A nanobody designed against a ribonuclease P protein from Actinomycetota

Target, the protein component of ribonuclease P (possibly one domain of it): MRRGPITVTWLAGDPAEPPRVAYAIGRRAGGAVVRNRIRRRLRAITREVGAQLRPGAYLFGATAAAASLSYGDLRATVCQALDALHRP

Starting binder, a nanobody of 119 residues: EVQLVESGGGLVQPGGSLRLSCAASGRTFSIEYLGWFRQAPGQEREFVALIRWRGSRADYSDSAKGRFTISRDNAKNTVYLQMNSLKPEDTGVYFCAALVRGGELDIYWGQGTQVTVSS

This is the structural model for those sequences.
Amino acid sequence: MRRGPITVTWLAGDPAEPPRVAYAIGRRAGGAVVRNRIRRRLRAITREVGAQLRPGAYLFGATAAAASLSYGDLRATVCQALDALHRP
Amino acid sequence: EVQLVESGGGLVQPGGSLRLSCAASGRTFSIEYLGWFRQAPGQEREFVALIRWRGSRADYSDSAKGRFTISRDNAKNTVYLQMNSLKPEDTGVYFCAALVRGGELDIYWGQGTQVTVSS
Repeated sequence: MRRGPITVTWLAGDPAEPPRVAYAIGRRAGGAVVRNRIRRRLRAITREVGAQLRPGAYLFGATAAAASLSYGDLRATVCQALDALHRP
Repeated sequence: EVQLVESGGGLVQPGGSLRLSCAASGRTFSIEYLGWFRQAPGQEREFVALIRWRGSRADYSDSAKGRFTISRDNAKNTVYLQMNSLKPEDTGVYFCAALVRGGELDIYWGQGTQVTVSS
């Protein structure tokens, strides 16, 4: 699932296990400082919305444009992607 | 630590097929998912396919569905990607990825294998 500069993939998992998140931020998203900032912000967002995550693994990717979004816009984008990903 | 070695890349005509292999070694007990990403020149590394190391569930990107099949051989700690009906848009470096259990899921990457689809 892609929404703007964010992609998210969900692999369904064991309901007895907590959801887990991985961040696949490639070099095209920026230098190491930029990539780490994107990862930190995505981690903060996924913790804020963690109760909405389903069991399994979530894999987040980002393009360079993610670094230009405000935190609020990035969070809204992540939420839109999760809503679309889990819509029947 | 997990080490991943890819093979099977090459040059193929549009419509052709390739089979990629990824052999995992090291602390393979911790692998939860194994699969494939690809990166075209000037593009971000993108998800292609991922399979749960235990169980039968596999997931594919929209561009891979219907053309690519991921499979595994747990005895050999190896995952395969069968790529059929290849298109020039599939050109890129294909990286094996292992998602490994920890506090979060950690990602380990292989060195990549080149796939080129051209006339």

The site lay mainly on the target's strands, at Thr9 to Ala12, Arg20 to Ala24 and Ala57 to Leu59, with arginines and loop residues nearby. All structures and outcomes below came from a structural model and are plausible predictions that no experiment has checked. Both chains are numbered sequentially, without an antibody numbering scheme. Every swap was made in the binder, and each variant was compared with the template, the best design up to that point.

Round 1 combined Phe29Asp in CDR1 with Glu104Asp in CDR3, and predicted binding was essentially unchanged. Position 29 had no stable contact with the target in either form. The shorter Asp104 kept the salt bridge to target Arg43, though it no longer lay against that residue. The starting design remained the template.

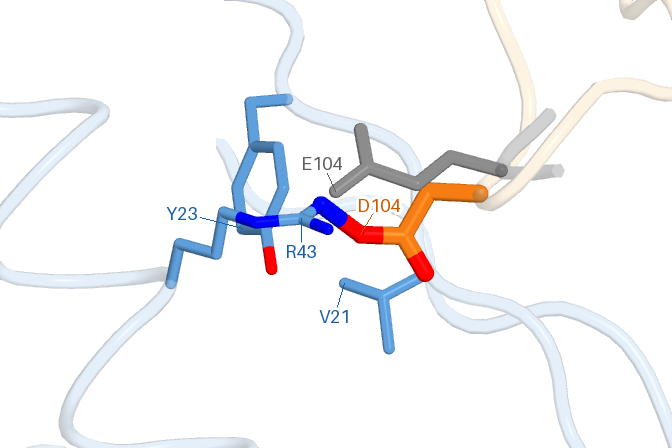
Glu104Asp near target Val21, Tyr23 and Arg43, with the old side chain gray, the new one orange and target residues blue, as in all close-ups. Each close-up shows one of several predicted models, with close polar atoms joined by dashes; a bond that most other predictions lack is treated as absent in the text.

In round 2, Glu32Leu and Tyr33Ile in CDR1, with Arg101Glu in CDR3, underperformed in silico. Glu32 had formed a salt bridge with target Arg20, Tyr33 had rested on target Leu11 and Ala57, and Arg101 had lain against Arg20 despite their like charges. The variant could not be placed reliably, so any benefit of reversing that charge was impossible to judge.

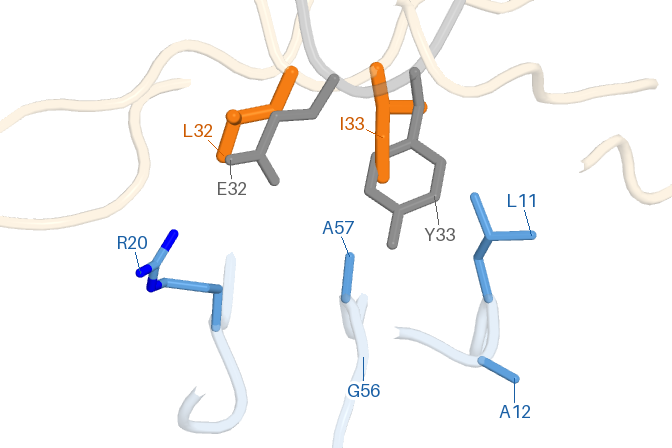
Tyr33Ile and Glu32Leu with target Leu11, Ala12, Arg20 and Ala57.

Round 3 made two CDR3 swaps, Gly102Tyr and Leu105Met, and was predicted to bind worse. Gly102 had only grazed target Arg20, while Leu105 had sat against Arg20 and Ala22. No dependable pose emerged. Replacing a flexible glycine with a bulky ring may have distorted the loop, but the methionine could also have been responsible.

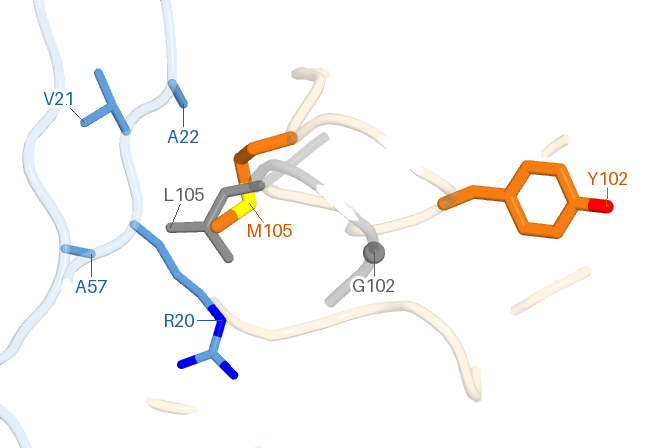
Leu105Met and Gly102Tyr beside target Arg20, Val21, Ala22 and Ala57.

With Tyr33Lys, Leu50Ile and Leu105Asn in round 4, predicted binding was reduced. Tyr33 and the CDR2 residue Leu50 had both covered target Leu11, and Leu105 had covered Arg20 and Ala22. The model found no convincing arrangement for the variant, perhaps because a charge and a polar amide now faced largely nonpolar surface. The starting design was again retained.

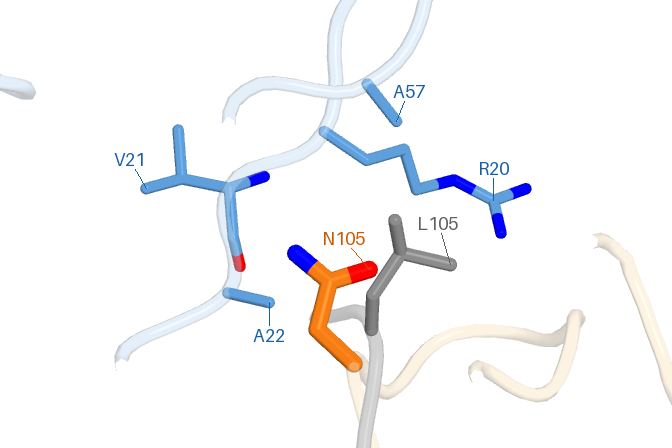
Leu105Asn, laid onto the template's pose, with target Arg20, Val21, Ala22 and Ala57.

Round 5 introduced Leu50Phe and Asp59Lys in CDR2 along with Glu104Asp, and the variant outperformed the template in silico. The Phe50 ring kept the contact with target Leu11 and extended to target Leu59, bridging nonpolar side chains on separate strands. Lys59 added target Thr9 to the existing Leu11 contact, and Asp104 met target Val21 while still pairing with Arg43. Binder Tyr33 also gained hydrogen bonds to the backbone of target Leu11 and Ala12. Broader nonpolar coverage was a plausible explanation, although no swap was isolated. All three were carried forward.

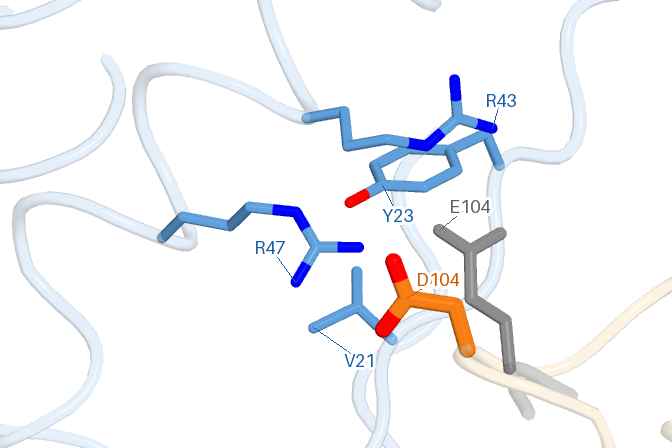
Glu104Asp among target Val21, Tyr23, Arg43 and Arg47.

Round 6 paired Tyr33Ser with Lys59Met and was predicted to bind worse. Serine scarcely reached target Leu11, giving up the tyrosine's backbone hydrogen bonds and its contact with target Ala57. Met59 stayed on Leu11 but lost Thr9, and binder Phe47 also left Leu11. Thinner coverage of this strand may have caused the decline.

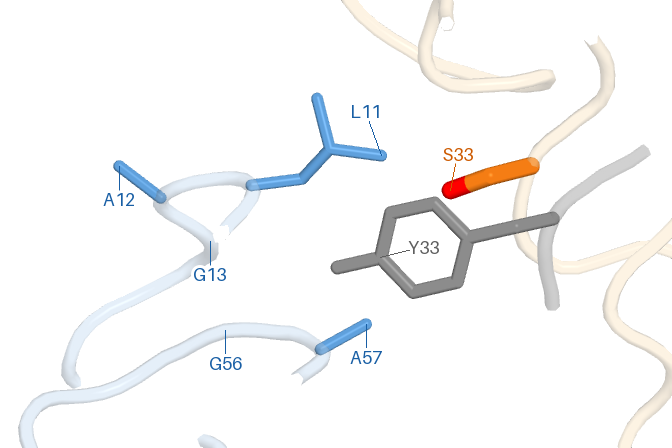
Tyr33Ser facing target Leu11, Ala12, Gly13 and Ala57.

Round 7 tested the reversion Lys59Asp alone, which left predicted binding about the same. The aspartate lost target Thr9, kept Leu11 and formed a hydrogen bond to the backbone of Ala12. Binder Phe50 slipped off target Leu59, and Tyr33 lost its bond to the Leu11 backbone. Either charge thus seemed acceptable in this background, suggesting that lysine had not driven the gain in round 5. The template kept Lys59.

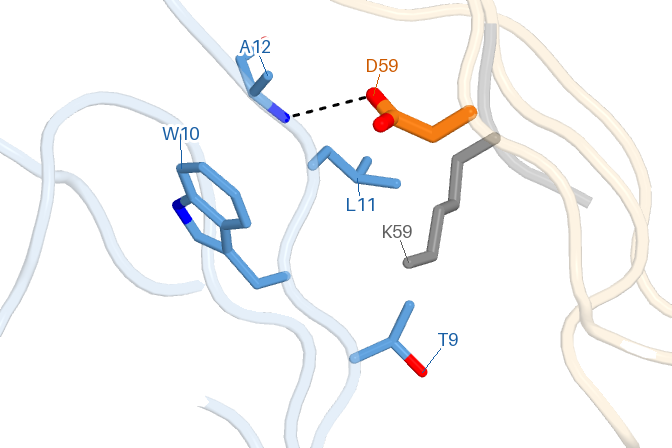
Lys59Asp alongside target Thr9, Trp10, Leu11 and Ala12.

The single CDR3 swap of round 8, Leu99Phe, greatly reduced predicted binding. Leu99 had lightly touched target Leu11, Ala22, Ala57 and Leu59, which put it in the middle of the nonpolar patch. With phenylalanine there, no reliable complex was obtained. The position probably lacked room for a rigid ring, however modest the leucine's contacts had looked.

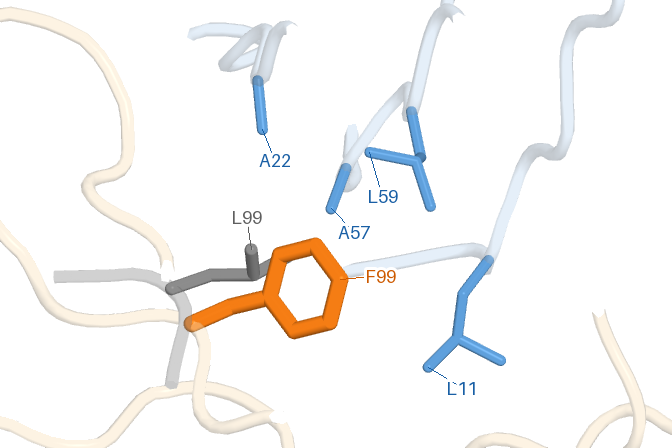
Leu99Phe amid target Leu11, Ala22, Ala57 and Leu59.

In round 9, Leu34Val with the reversions Phe50Leu and Lys59Asp underperformed in silico. Position 34, in CDR1, made no lasting target contact before or after. Leu50 and Asp59 both held target Leu11 but lost target Leu59 and Thr9, respectively, and the backbone hydrogen bonds from binder Tyr33 disappeared. Since Lys59Asp alone had been neutral, losing the ring was a likely cause, though an indirect effect of Val34 could not be excluded.

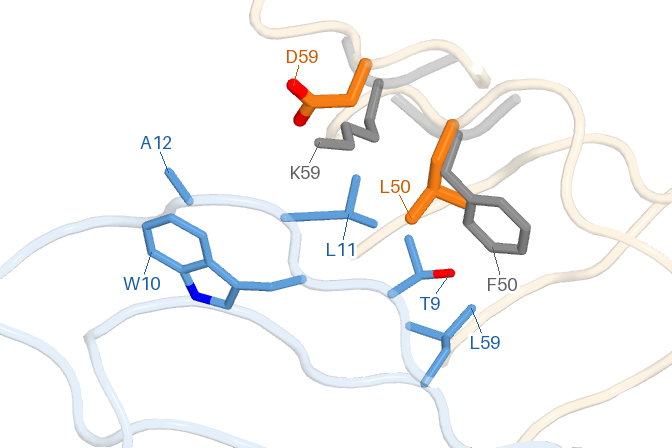
Lys59Asp and Phe50Leu with target Thr9, Trp10, Leu11 and Leu59.

Round 10 made only Tyr33Val, and predicted binding was improved. Valine still lay against target Leu11 but gave up target Ala57 and the hydrogen bonds to the Leu11 and Ala12 backbone. Its neighbors rearranged: binder Phe50 moved from Leu11 to Thr9, Arg52 settled on Leu11, and Lys59 formed a hydrogen bond to the backbone of target Trp10. A compact nonpolar residue may have allowed a better fit along the strand, and the tyrosine's hydrogen bonds appeared dispensable. Val33 entered the template.

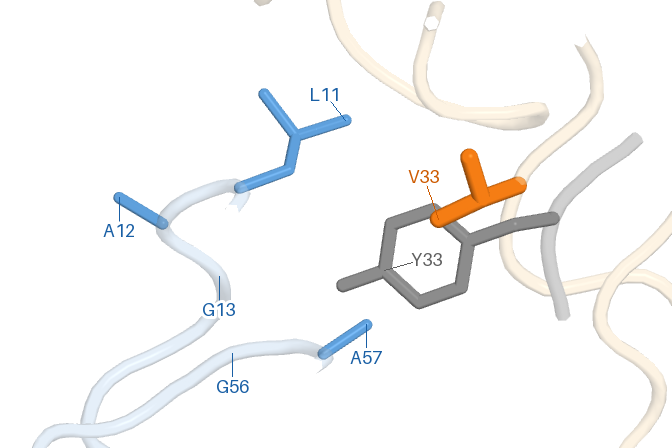
Tyr33Val opposite target Leu11, Ala12, Gly13 and Ala57.

Arg101Trp and Ile107Val, both in CDR3, made no clear difference to predicted binding in round 11. Tryptophan lay against target Arg20 without the charge repulsion, and Val107 touched target Ala24 as well as Leu59. However, binder Asp104 lost its salt bridge to target Arg43, and Leu105 lost a backbone hydrogen bond to target Val21. Gains and losses may have canceled, and neither swap was kept.

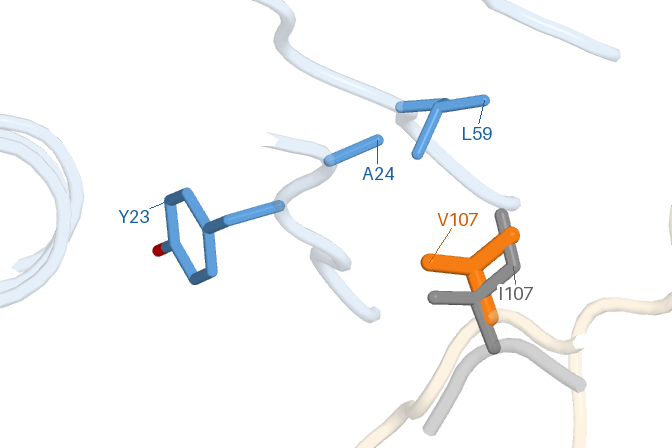
Ile107Val near target Tyr23, Ala24 and Leu59.

The round 12 variant, carrying Val33Trp and Phe50Arg, was predicted to bind far worse and had no trustworthy pose. Val33 had contacted target Leu11, and Phe50 had spanned target Thr9 and Leu59. Crowding by the tryptophan, a charge forced against nonpolar surface, or both could have disrupted the interface.

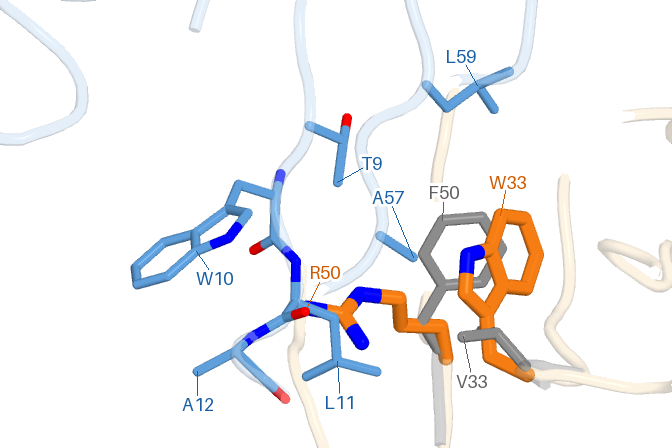
Phe50Arg and Val33Trp, laid onto the template's pose, with target Thr9, Leu11, Ala57 and Leu59.

In round 13, Ile51Tyr in CDR2 sharply reduced predicted binding. Both residues merely brushed target Leu11, and the one new contact was a hydrogen bond from the backbone of binder Gln43 to target Arg28. The contacts did not explain the loss. This isoleucine commonly points into a nanobody's core, so tyrosine may have disturbed the support for CDR2.

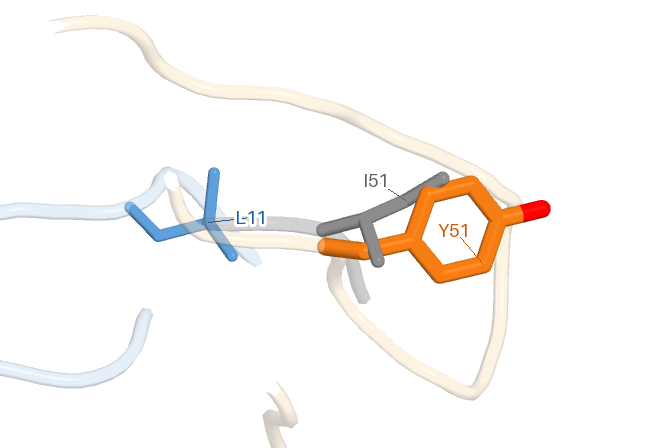
Ile51Tyr and target Leu11.

Round 14 joined Ala58Thr in CDR2 to Ile107Val and outperformed the template in silico. Position 58 stayed at the margin of target Leu11. Where Ile107 had pressed on target Leu59, the smaller valine made light contact across Ala22, Tyr23, Ala24 and Leu59. These small shifts offered no clear explanation, and neither swap had been tested alone. Both were carried forward.

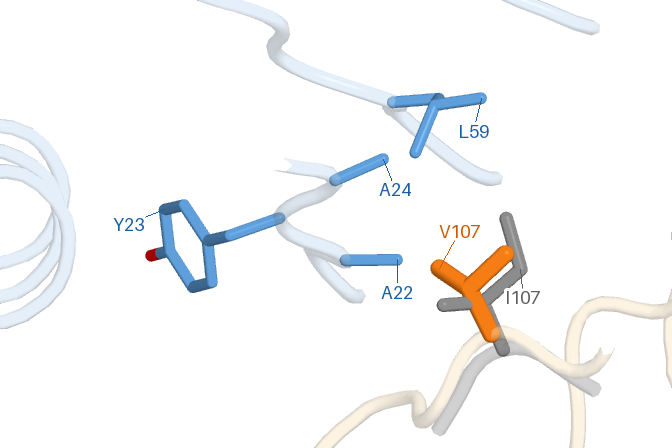
Ile107Val over target Ala22, Tyr23, Ala24 and Leu59.

With Arg52Asn in CDR2 and Leu105Phe in CDR3, round 15 was predicted to bind better. Asn52 largely withdrew from target Leu11 and Gly13, and binder Arg57 took up the Gly13 contact. Phe105 covered target Arg20, Val21, Ala22 and Ala57 as leucine had, although the backbone hydrogen bond to Val21 was lost. Binder Glu32 regained its salt bridge with Arg20, and Val107 settled against target Ala24. A broad ring may have suited the shallow surface left by the alanines, but Asn52 could also have contributed. This variant became the template.

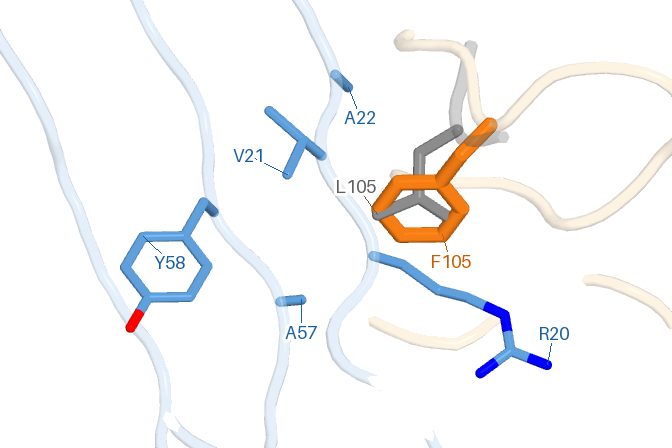
Leu105Phe against target Arg20, Val21, Ala22 and Ala57.

Round 16, Asn52Ser with Phe105His, underperformed by a wide margin in silico. Ser52 remained as marginal to target Leu11 as asparagine had been. His105 kept none of the phenylalanine's contacts, and binder Val107 came away from target Ala24 and Leu59, while Asp106 moved onto target Ala22. The smaller, more polar ring probably failed to anchor CDR3, although the serine's role was not separated.

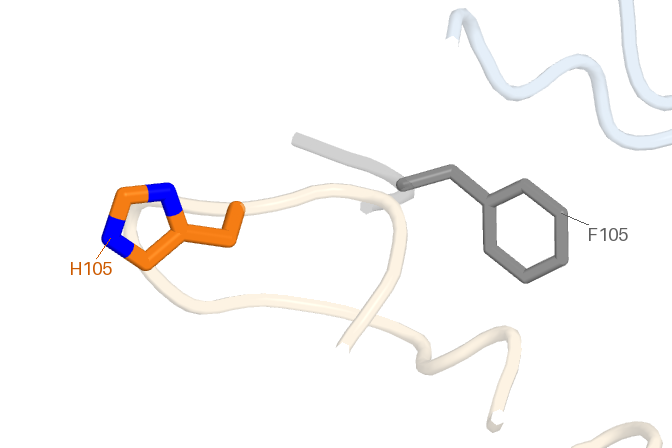
Phe105His, with the template laid onto the variant's pose and no target residue near enough to be drawn.

For Phe50Asn, Phe105Glu and Val107Phe in round 17, predicted binding was greatly reduced. The swaps removed the rings covering target Thr9, Leu11 and Leu59 and target Arg20 to Ala22, and added bulk beside target Ala24. The model could not settle on a complex. Any attraction between Glu105 and Arg20 was apparently too little to compensate.

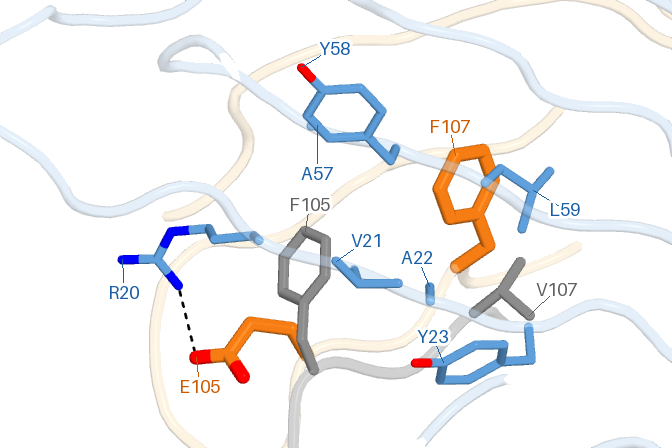
Phe105Glu and Val107Phe with target Arg20, Val21, Ala22, Ala57 and Leu59.

Round 18 combined the reversions Lys59Asp and Phe105Leu and was predicted to bind much worse. Asp59 lost the hydrogen bond to the backbone of target Trp10. Leu105 touched the same residues as phenylalanine, but binder Val107 lost target Ala24 and Leu59. Both restored residues had been tolerated earlier, so the size of the drop suggested that their effects depended on the surrounding swaps.

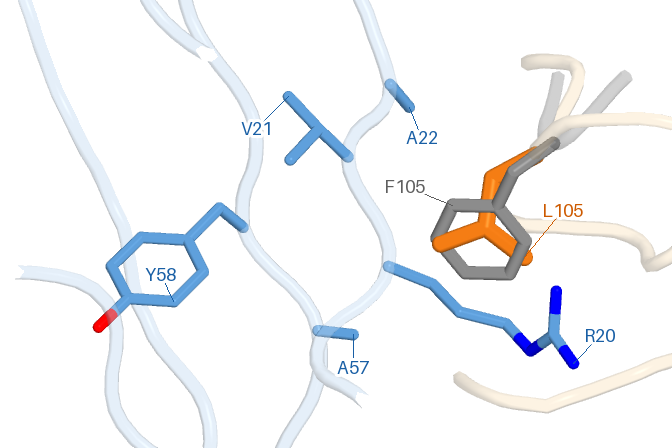
Phe105Leu beside target Arg20, Val21, Ala22 and Ala57.

The best design overall came from round 15 and was predicted to bind far better than the starting nanobody, with a confidently modeled interface. It carried Tyr33Val, Leu50Phe, Arg52Asn, Ala58Thr, Asp59Lys, Glu104Asp, Leu105Phe and Ile107Val.

Final binder: EVQLVESGGGLVQPGGSLRLSCAASGRTFSIEVLGWFRQAPGQEREFVAFINWRGSRTKYSDSAKGRFTISRDNAKNTVYLQMNSLKPEDTGVYFCAALVRGGDFDVYWGQGTQVTVSS

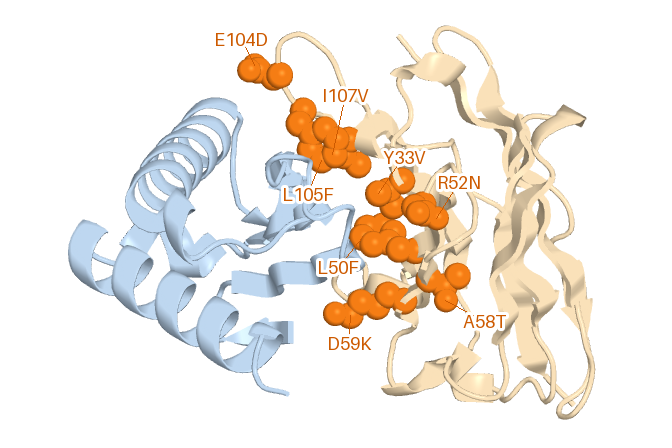
The final complex, with the target pale blue, the binder pale orange and side chains differing from the start as orange spheres.

Overall, the predictions favored close nonpolar coverage of the target's strands. Phenylalanine was preferred at binder position 50, across target Thr9, Leu11 and Leu59, and at 105, across target Arg20, Val21, Ala22 and Ala57, though neither preference rested on a single swap. Smaller aliphatic residues suited the adjoining positions: Val33 on target Leu11, Leu99 on target Leu59, and Val107 on target Ala24 and Leu59. Binder Phe37, Phe47 and Arg57, which were never varied, extended this coverage. At the edges, the best design paired Glu32 with target Arg20 and Glu44 with target Arg28, and bonded Lys59 to the backbone of target Trp10.

The predictions most directly disfavored aromatic bulk in place of binder Leu99 or Ile51. On the weaker evidence of combined swaps, they also argued against polar or charged residues at 33, 50 and 105, and against large rings at 33, 102 and 107.